Reading a minibinder's interface with coproporphyrinogen III oxidase

The starting design is an 82-residue helical minibinder that lies against coproporphyrinogen III oxidase from Bacillota, mainly through its second helix. All structures and outcomes here are computer predictions, untested by experiment.

Target: MALKHEFSIVDKSYRGYEIFENMETILISDDIILYIKDSLEWINTIWNGNSINKGINYYGYSIIENKQIFKLIKIIEAWKCLFSLATEDFYLTGCFCIHDESYEKLFLKKNKLLIELESLIFLCKKAIKKDKNILHRGI

Starting design: SLAREVEAAPVEVLVPSPERQEELEPFLQARRRARREGGLGDAEIARRYIEREEPYLSPEQRRLLERYQALAARLEALRAQQ

Structure prediction before any mutation:
């Protein structure tokens, strides 16, 4: 059940998808990324090292350029604020599953969710401070 | 490393272009669900998908998925050696 997206700080010239040991990297649950995915389309990223598209490349990789990171922080901070109002345990409605003719139920623990969002915010702020970009690796 | 050996394989199968993502979207969604449930490796996920969906796959989709299955199996075998 621990399907994760990877976010790493990378140099501005980096266009690859490999993550090396010297790259600061954090993990964010796919349940979280999937739920907030539409709001992530409000930034542009570089998909697979060559093309600009809206949002993150869910099934590939994305470079989030330094200038886009400012808006990403604000988006994630807004989600963090909203989720701070949740109960200790809660469900979110996930994707519609055609096979089951029902929506996925995403069980979340508030404290774990908030820690993951804060780790992404911290990584983003560090990337801005270092004048670097963020590499996102999807599923 | 495994990451380097993966780079020797066709990149469009491992990290599909936007066009390939659109063409293979039903598979990619099925793979997401199977990965989330756990218990199966990517090669077996692909094998079951191909078997189940065979009547509805175009020849190109089948070829791409069979290439994906073969690559996933190779990666799993290499990881098992480590």
């Amino acid at each position: 059940m621990a399907l994760k997206h990877e976010f790493s700080i990378v140099d501005k010239s980096y266009r690859g998808y490999e993550i090396f040991e010297n790259m600061e990297t954090i993990l964010i649950s796919d349940d979280i990324i999937l739920y907030i995915k539409d709001s992530l389309e409000w930034i542009n990223t570089i998909w697979n090292g060559n093309s600009i598209n809206k949002g993150i490349n869910y099934y590939g990789y994305s470079i989030i350029e330094n200038k886009q990171i400012f808006k990403l922080i604000k988006i994630i901070e807004a989600w963090k604020c909203l989720f701070s109002l949740a109960t200790e345990d809660f469900y979110l409605t996930g994707c519609f599953c055609i096979h089951d003719e029902s929506y996925e139920k995403l069980f979340l623990k508030k404290n774990k969710l908030l820690i993951e969002l804060e780790s992404l915010i911290f990584l983003c702020k560090k990337a801005i401070k270092k004048d670097k970009n963020i590499l996102h690796r999807g599923i | 490393s495994l990451a380097r050996e993966v780079e020797a394989a066709p990149v469009e199968v491992l990290v599909p272009s936007p066009e390939r993502q659109e063409e293979l979207e039903p598979f990619l969604q099925a793979r997401r669900r199977a990965r989330r449930e756990g218990g199966l490796g990517d090669a077996e996920i692909a094998r079951r998908y191909i078997e189940r969906e065979e009547p509805y796959l175009s020849p190109e989709q089948r070829r791409l998925l069979e290439r994906y299955q073969a690559l996933a199996a190779r990666l799993e075998a290499l990881r098992a050696q480590q």

The binder's first helix rests R4 on target F20, and the following loop brings V15 and P16 to target G60, Y61 and N48. Along the second helix, P18, Q21 and L28 meet target W47, N57 and Y59. Then come R31, R32, R33, R35 and R36, arginines facing a mixture of acidic and nonpolar target residues. Replacements are always in the binder, and each variant is compared with the parent, the best design so far.

Q: A8, in the first helix, has no lasting contact with the target. Is the A8→E variant predicted to be the better binder?

A: No, predicted comparable. The glutamate finds no partner either, which probably explains why its charge matters little. The parent stays.

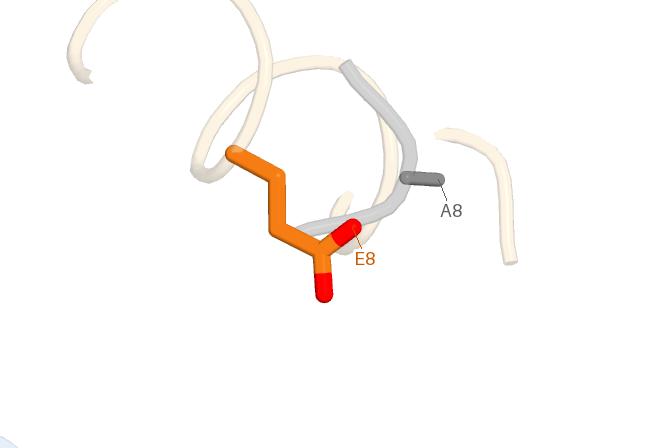
A8→E with no target residue near enough to draw; close-ups show old side chains in gray, new ones in orange and target residues in blue. Only one of the repeated predictions is pictured each time, with dashes for its possible hydrogen bonds; the text goes by what most predictions agree on, which may be fewer bonds.

Q: E7, in the first helix, makes no regular contact, while R33 leans on target C97. Do E7→Y and R33→V increase predicted binding, decrease it or leave it unchanged?

A: Unchanged, so the parent stays. Y7 remains free, V33 only grazes target C97 and E104, and binder R36 gains a salt bridge to E104. That bridge may offset the lost packing.

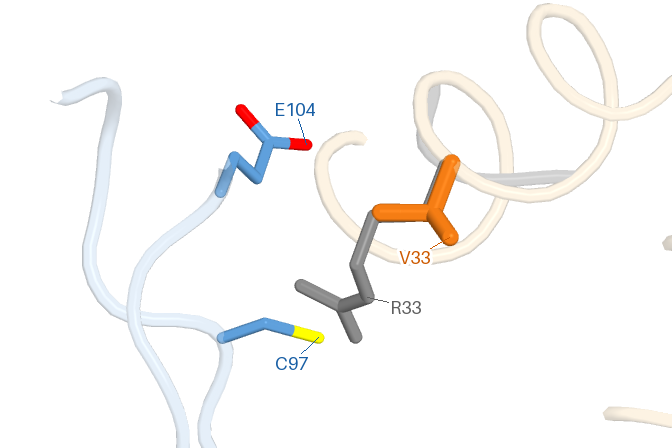
R33→V beside target C97 and E104.

Q: E7 is free, the backbone of loop residue P16 hydrogen-bonds to target N48, and R31 hydrogen-bonds to the backbone of target I139. Up, down or flat: predicted binding after E7→D, P16→R and R31→E?

A: Far down, with no reliable placement on the target, and the parent stays. Glutamate cannot donate arginine's hydrogen bond, and losing proline may loosen the loop, but the effects cannot be separated.

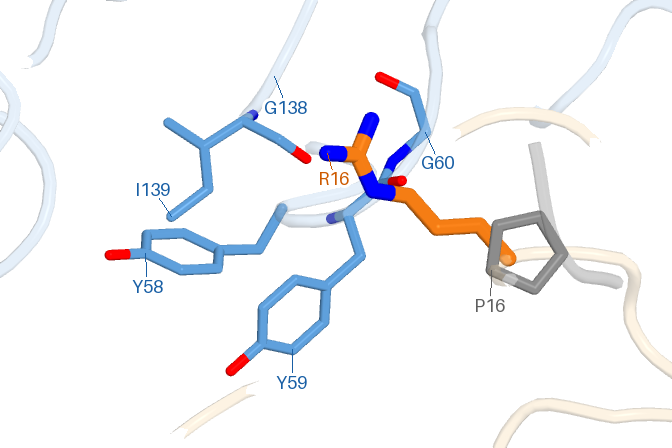
P16→R laid onto the parent's pose, near target Y58, Y59, G60, G138 and I139.

Q: In the second helix, Q21 hydrogen-bonds to target N57 and lies against Y59, which binder E25 just brushes. Is the variant with Q21→H and E25→I predicted to be a stronger binder?

A: No, it is predicted to bind about as well, and the parent stays. H21 merely skims target W47, and I25 has no regular partner. A new hydrogen bond from the binder's V15 backbone to target N48 may compensate.

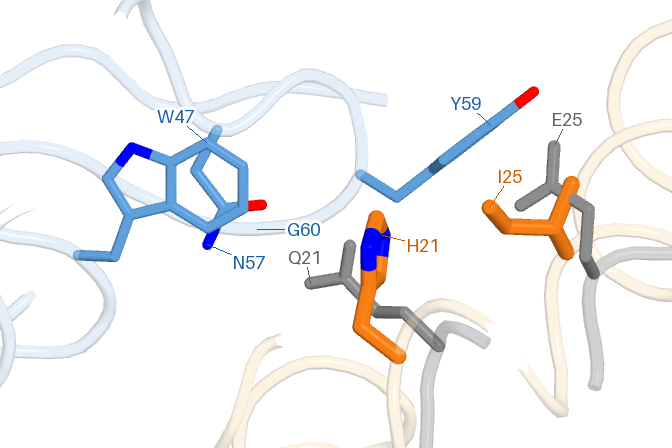
Q21→H and E25→I with target W47, N57, Y59 and G60.

Q: R32 forms salt bridges with target D30 and E104 and packs against L34, Y58 and I139. After R32→Y, how well is this binder expected to bind?

A: Probably far less well. No convincing pose emerges, and the parent stays. Arginine likely suits this spot because its long stem packs while its charged tip pairs with the acids. Tyrosine offers bulk without the charge.

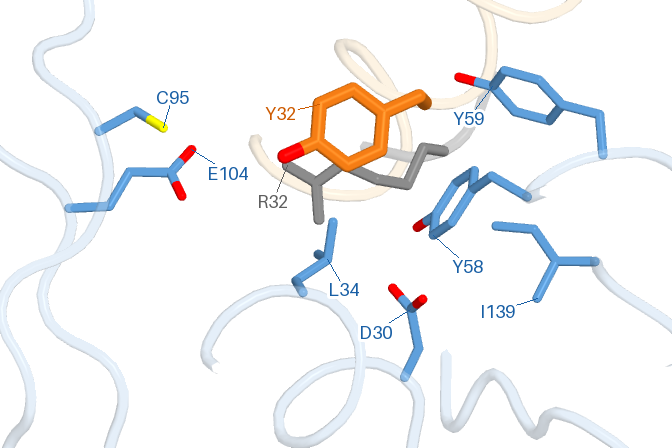
R32→Y among target D30, L34, Y58, Y59, C95, E104 and I139.

Q: Loop residue V15 sits on target G60 and Y61, and Q29, in the second helix, grazes target Y59. Is the modelled interaction likely to be reinforced by V15→G and Q29→H?

A: Yes, likely reinforced, and this variant becomes the parent. The G15 backbone hydrogen-bonds to target N48 in place of binder P16, while H29 lightly touches target Y59 and C95. Binder V11 now packs on target Y61, and binder R32 hydrogen-bonds to target Y58. Glycine may let the loop settle closer, though histidine could contribute too.

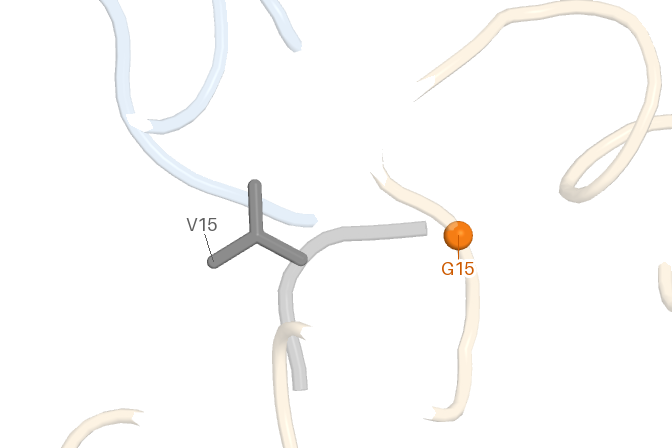
V15→G, with the old binder laid onto the new pose and no target residue near enough to draw.

Q: H29 brushes target Y59 and C95, and R35 rests on target L3. Is the variant with H29→Y and R35→S predicted to be the better binder?

A: No, predicted far worse, without a dependable pose. Serine may be too short to reach target L3, or tyrosine may crowd its neighbours. The parent stays.

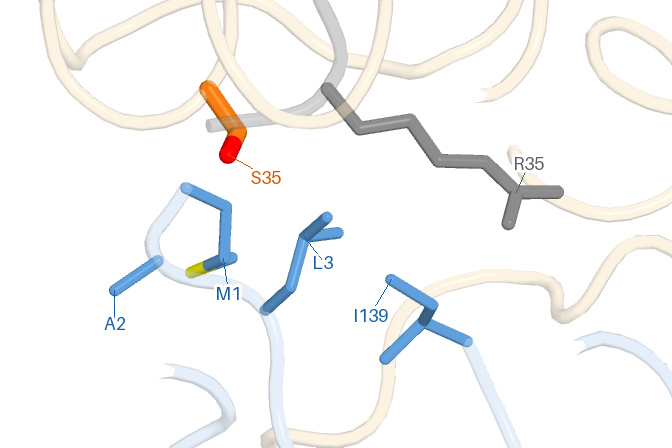
R35→S near target M1, A2, L3 and I139.

Q: L28 lies against target Y59, and R31 bonds to the target's I139 backbone. Do L28→I and R31→Y increase predicted binding, decrease it or leave it unchanged?

A: They decrease it sharply, leaving the pose uncertain. Isoleucine branches closer to the helix backbone, and tyrosine lacks arginine's flexible, charged tip; either could spoil the fit. The parent stays.

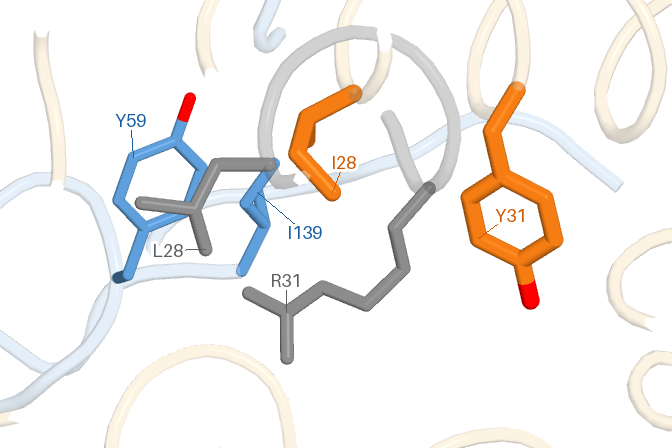
L28→I and R31→Y beside target Y59 and I139.

Q: V11, in the first helix, packs on target Y61, and the G15 backbone bonds to target N48. Up, down or flat: predicted binding after V11→Q and G15→V?

A: Down, so the parent stays. Q11 packs and hydrogen-bonds with target Y17, V15 returns to target G60 and Y61, and binder P16 regains its bond to N48. This suggests that the valine and glycine pairing seats the loop better, without showing which matters more.

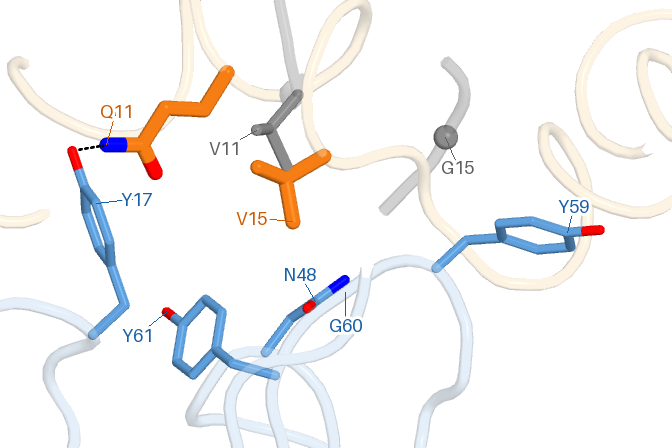
V11→Q and G15→V, with the old binder laid onto the new pose, near target Y17, N48, Y59, G60 and Y61.

Q: R31 reaches from the second helix to the backbone of target I139. Is the R31→A variant predicted to be a stronger binder?

A: No, it is predicted to be much weaker and has no settled pose. This lone replacement pins the loss on position 31, where alanine presumably lacks the needed reach and charge. The parent stays.

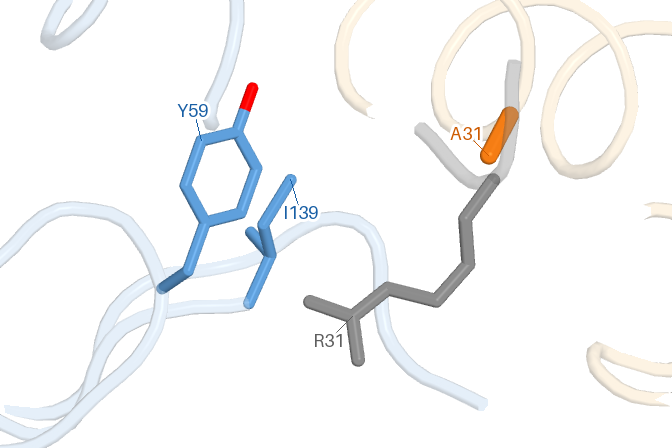
R31→A with target Y59 and I139.

Q: The parent's R31 still bonds to target I139. After R31→V, how well is this binder expected to bind?

A: Probably far less well, again with no trustworthy pose. A little more nonpolar bulk seems no substitute for a long, positive hydrogen-bond donor. The parent stays.

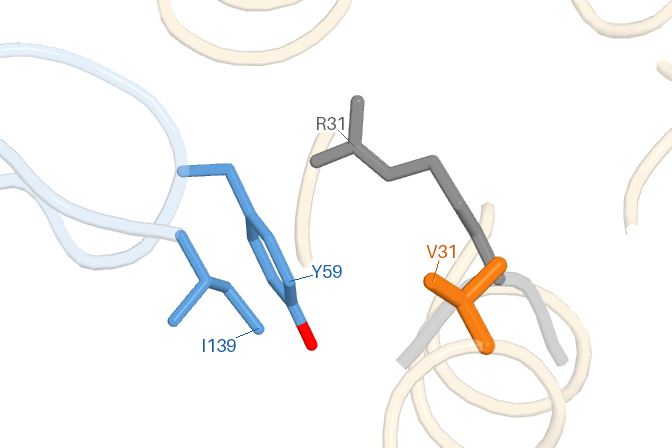
R31→V with target Y59 and I139.

Q: L28 packs against the ring of target Y59. Is the modelled interaction likely to be reinforced by L28→S?

A: No, likely left as is, and the parent stays. Serine still touches Y59. Binder L14 joins it there, binder E7 pairs with target R137, and the G15 backbone bonds to target N57. These gains may balance the lost hydrogen bonds from R31 to target I139 and from R32 to target Y58. R31's value may therefore extend beyond that particular bond.

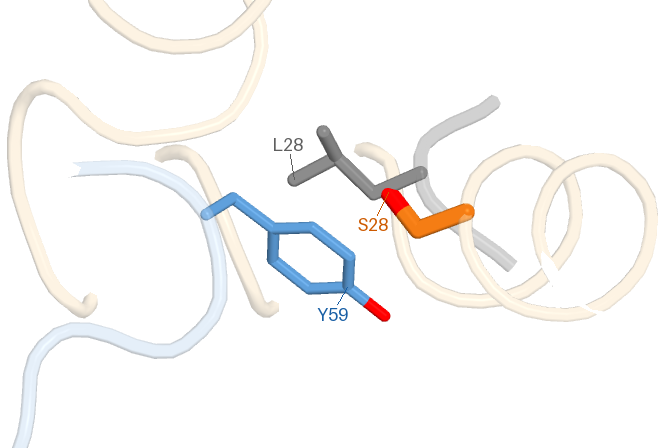
L28→S against target Y59.

Q: Along the second helix, P18 rests on target W47 and N53, L28 on target Y59, and R33 on target C97. Is the variant with P18→V, L28→A and R33→K predicted to be the better binder?

A: No, predicted far worse, with no credible placement, so the parent stays. Positions 28 and 33 have tolerated other replacements, which casts suspicion on losing the rigid proline, though nothing isolates it.

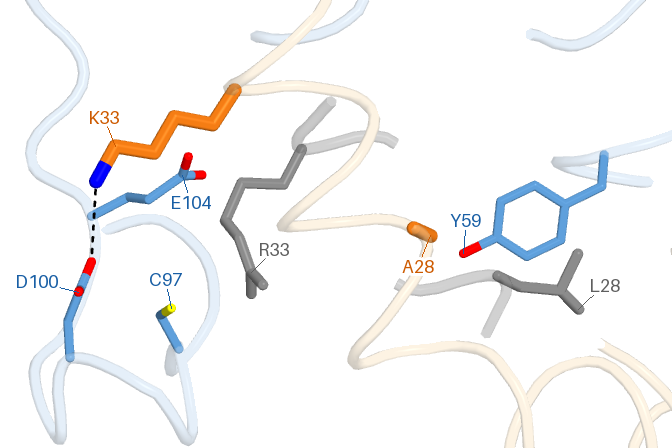
L28→A and R33→K near target Y59, C97, D100 and E104.

Q: E25, in the second helix, has no lasting target contact in this parent. Does E25→A increase predicted binding, decrease it or leave it unchanged?

A: It increases it, and this variant becomes the parent. Alanine makes no regular contact itself, but the binder's G15 backbone gains a bond to target N57, and R35 now packs on target I139. The benefit looks indirect: alanine favors helices, and removing an unpaired charge may ease the approach.

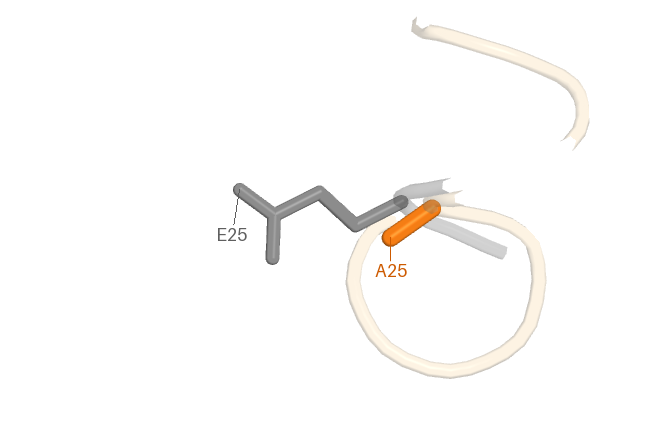
E25→A, with no target residue near enough to draw.

Q: Q21 bonds to target N57 and packs on Y59, while R35 lies against target L3 and I139. Up, down or flat: predicted binding after Q21→M and R35→M?

A: Far down, with no reliable pose. Methionine keeps much of the length at both positions but gives up the polar tips, and either loss could be responsible. The parent stays.

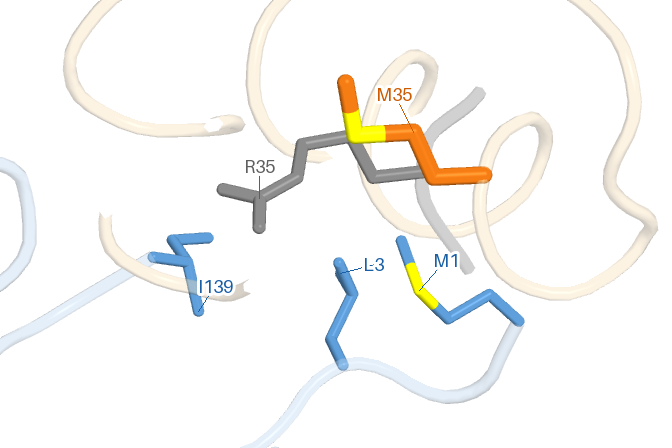
R35→M beside target M1, L3 and I139.

Q: A8, Y56 and Y68, in the first, third and fourth helices, have no regular target contacts. Is the variant with A8→R, Y56→R and Y68→F predicted to be a stronger binder?

A: No, it is predicted to be weaker, and the parent stays. R8 reaches target Y17, while R56 and F68 remain free. Binder R32 gains packing on target L34, but binder E12 loses contact with target N48. These shifts do not clearly explain the decline.

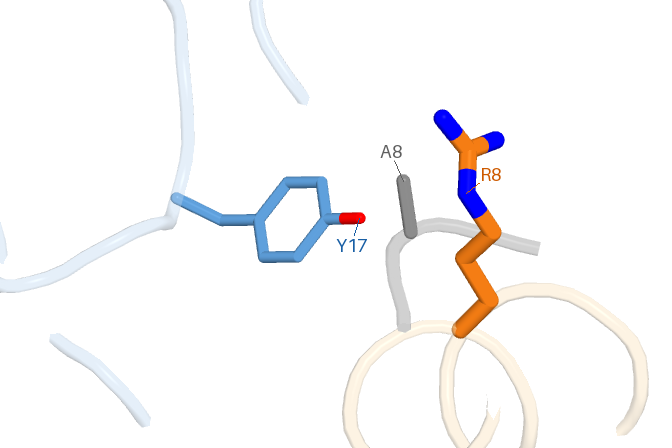
A8→R next to target Y17.

Q: R4 packs and forms a salt bridge with target E18, binder E7 sits close to that same negative charge, and R35 covers target L3 and I139. After R4→M, E7→D and R35→M, how well is this binder expected to bind?

A: Probably far less well, and the parent stays. M4 and D7 have no regular partners, and M35 keeps only target L3. The binder shifts, bringing P10 onto target I139 and R32 onto target L34, while E12 and P18 leave target N48 and N53. Losing the two arginines plausibly unseats it.

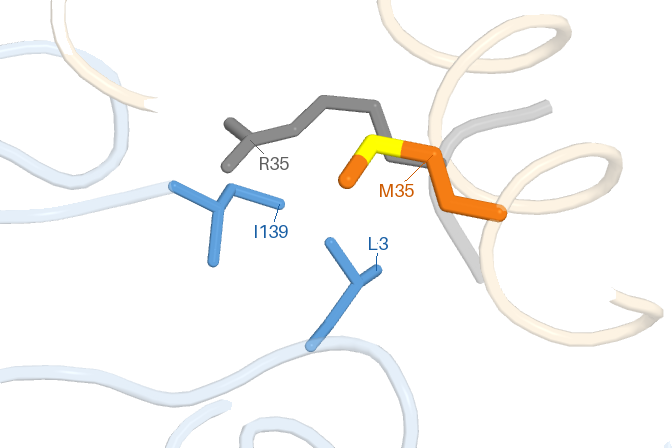
R35→M with target L3 and I139.

Q: P10, in the first helix, and Y68 and Q69, in the fourth, have no lasting target contacts. Is the modelled interaction likely to be reinforced by P10→M, Y68→F and Q69→L?

A: Yes, likely reinforced, and the variant is kept. None of the new side chains engages the target, but binder E7 no longer sits near the like charge of target E18. Relieved repulsion or a better-folded binder may help, although no single replacement can take the credit.

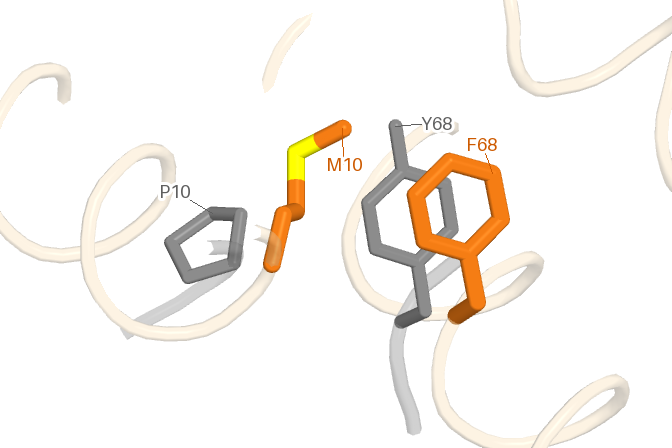
P10→M and Y68→F, with no target residue near enough to draw.

This last variant is the best overall. It carries P10→M, V15→G, E25→A, Q29→H, Y68→F and Q69→L, and it is predicted to bind far better than the start, with a confidently modelled interface.

Final design: SLAREVEAAMVEVLGPSPERQEELAPFLHARRRARREGGLGDAEIARRYIEREEPYLSPEQRRLLERFLALAARLEALRAQQ

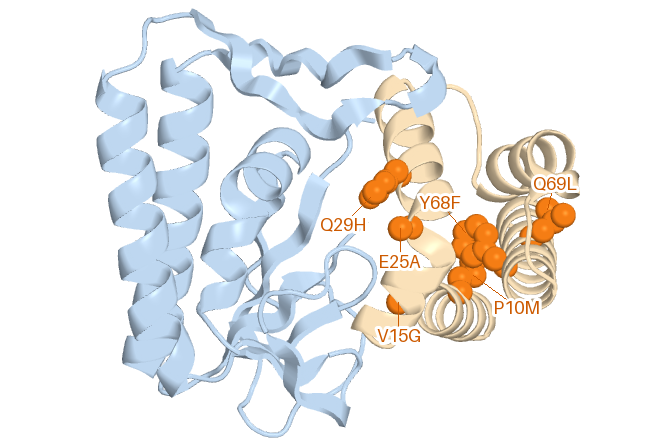
The final complex, with the target in pale blue, the binder in pale orange and side chains that differ from the start as orange spheres.

Against this target, the predictions favor long, positive side chains along the binder's second helix. The clearest cases are R31, reaching the target's I139 backbone, and R32, pairing with target D30 and E104 while packing on Y58 and I139. R35, on target L3 and I139, also looks worth keeping, though it is only ever replaced alongside other residues. R36 pairs with target D31, and the more tolerant R33 meets target C97 and D100.

Beside the target's aromatic patch, the predictions favor V11 on target G60 and Y61, E12 at target N48, a glycine at 15 whose backbone bonds to target N48 and N57, and P18 on target W47 and N53. Q21 and L28 cover target Y59 but allow some variation, and alanine suits position 25 better than glutamate. Above all, the predictions argue against short nonpolar residues at 31 and against trading the charge at 32 for an aromatic ring.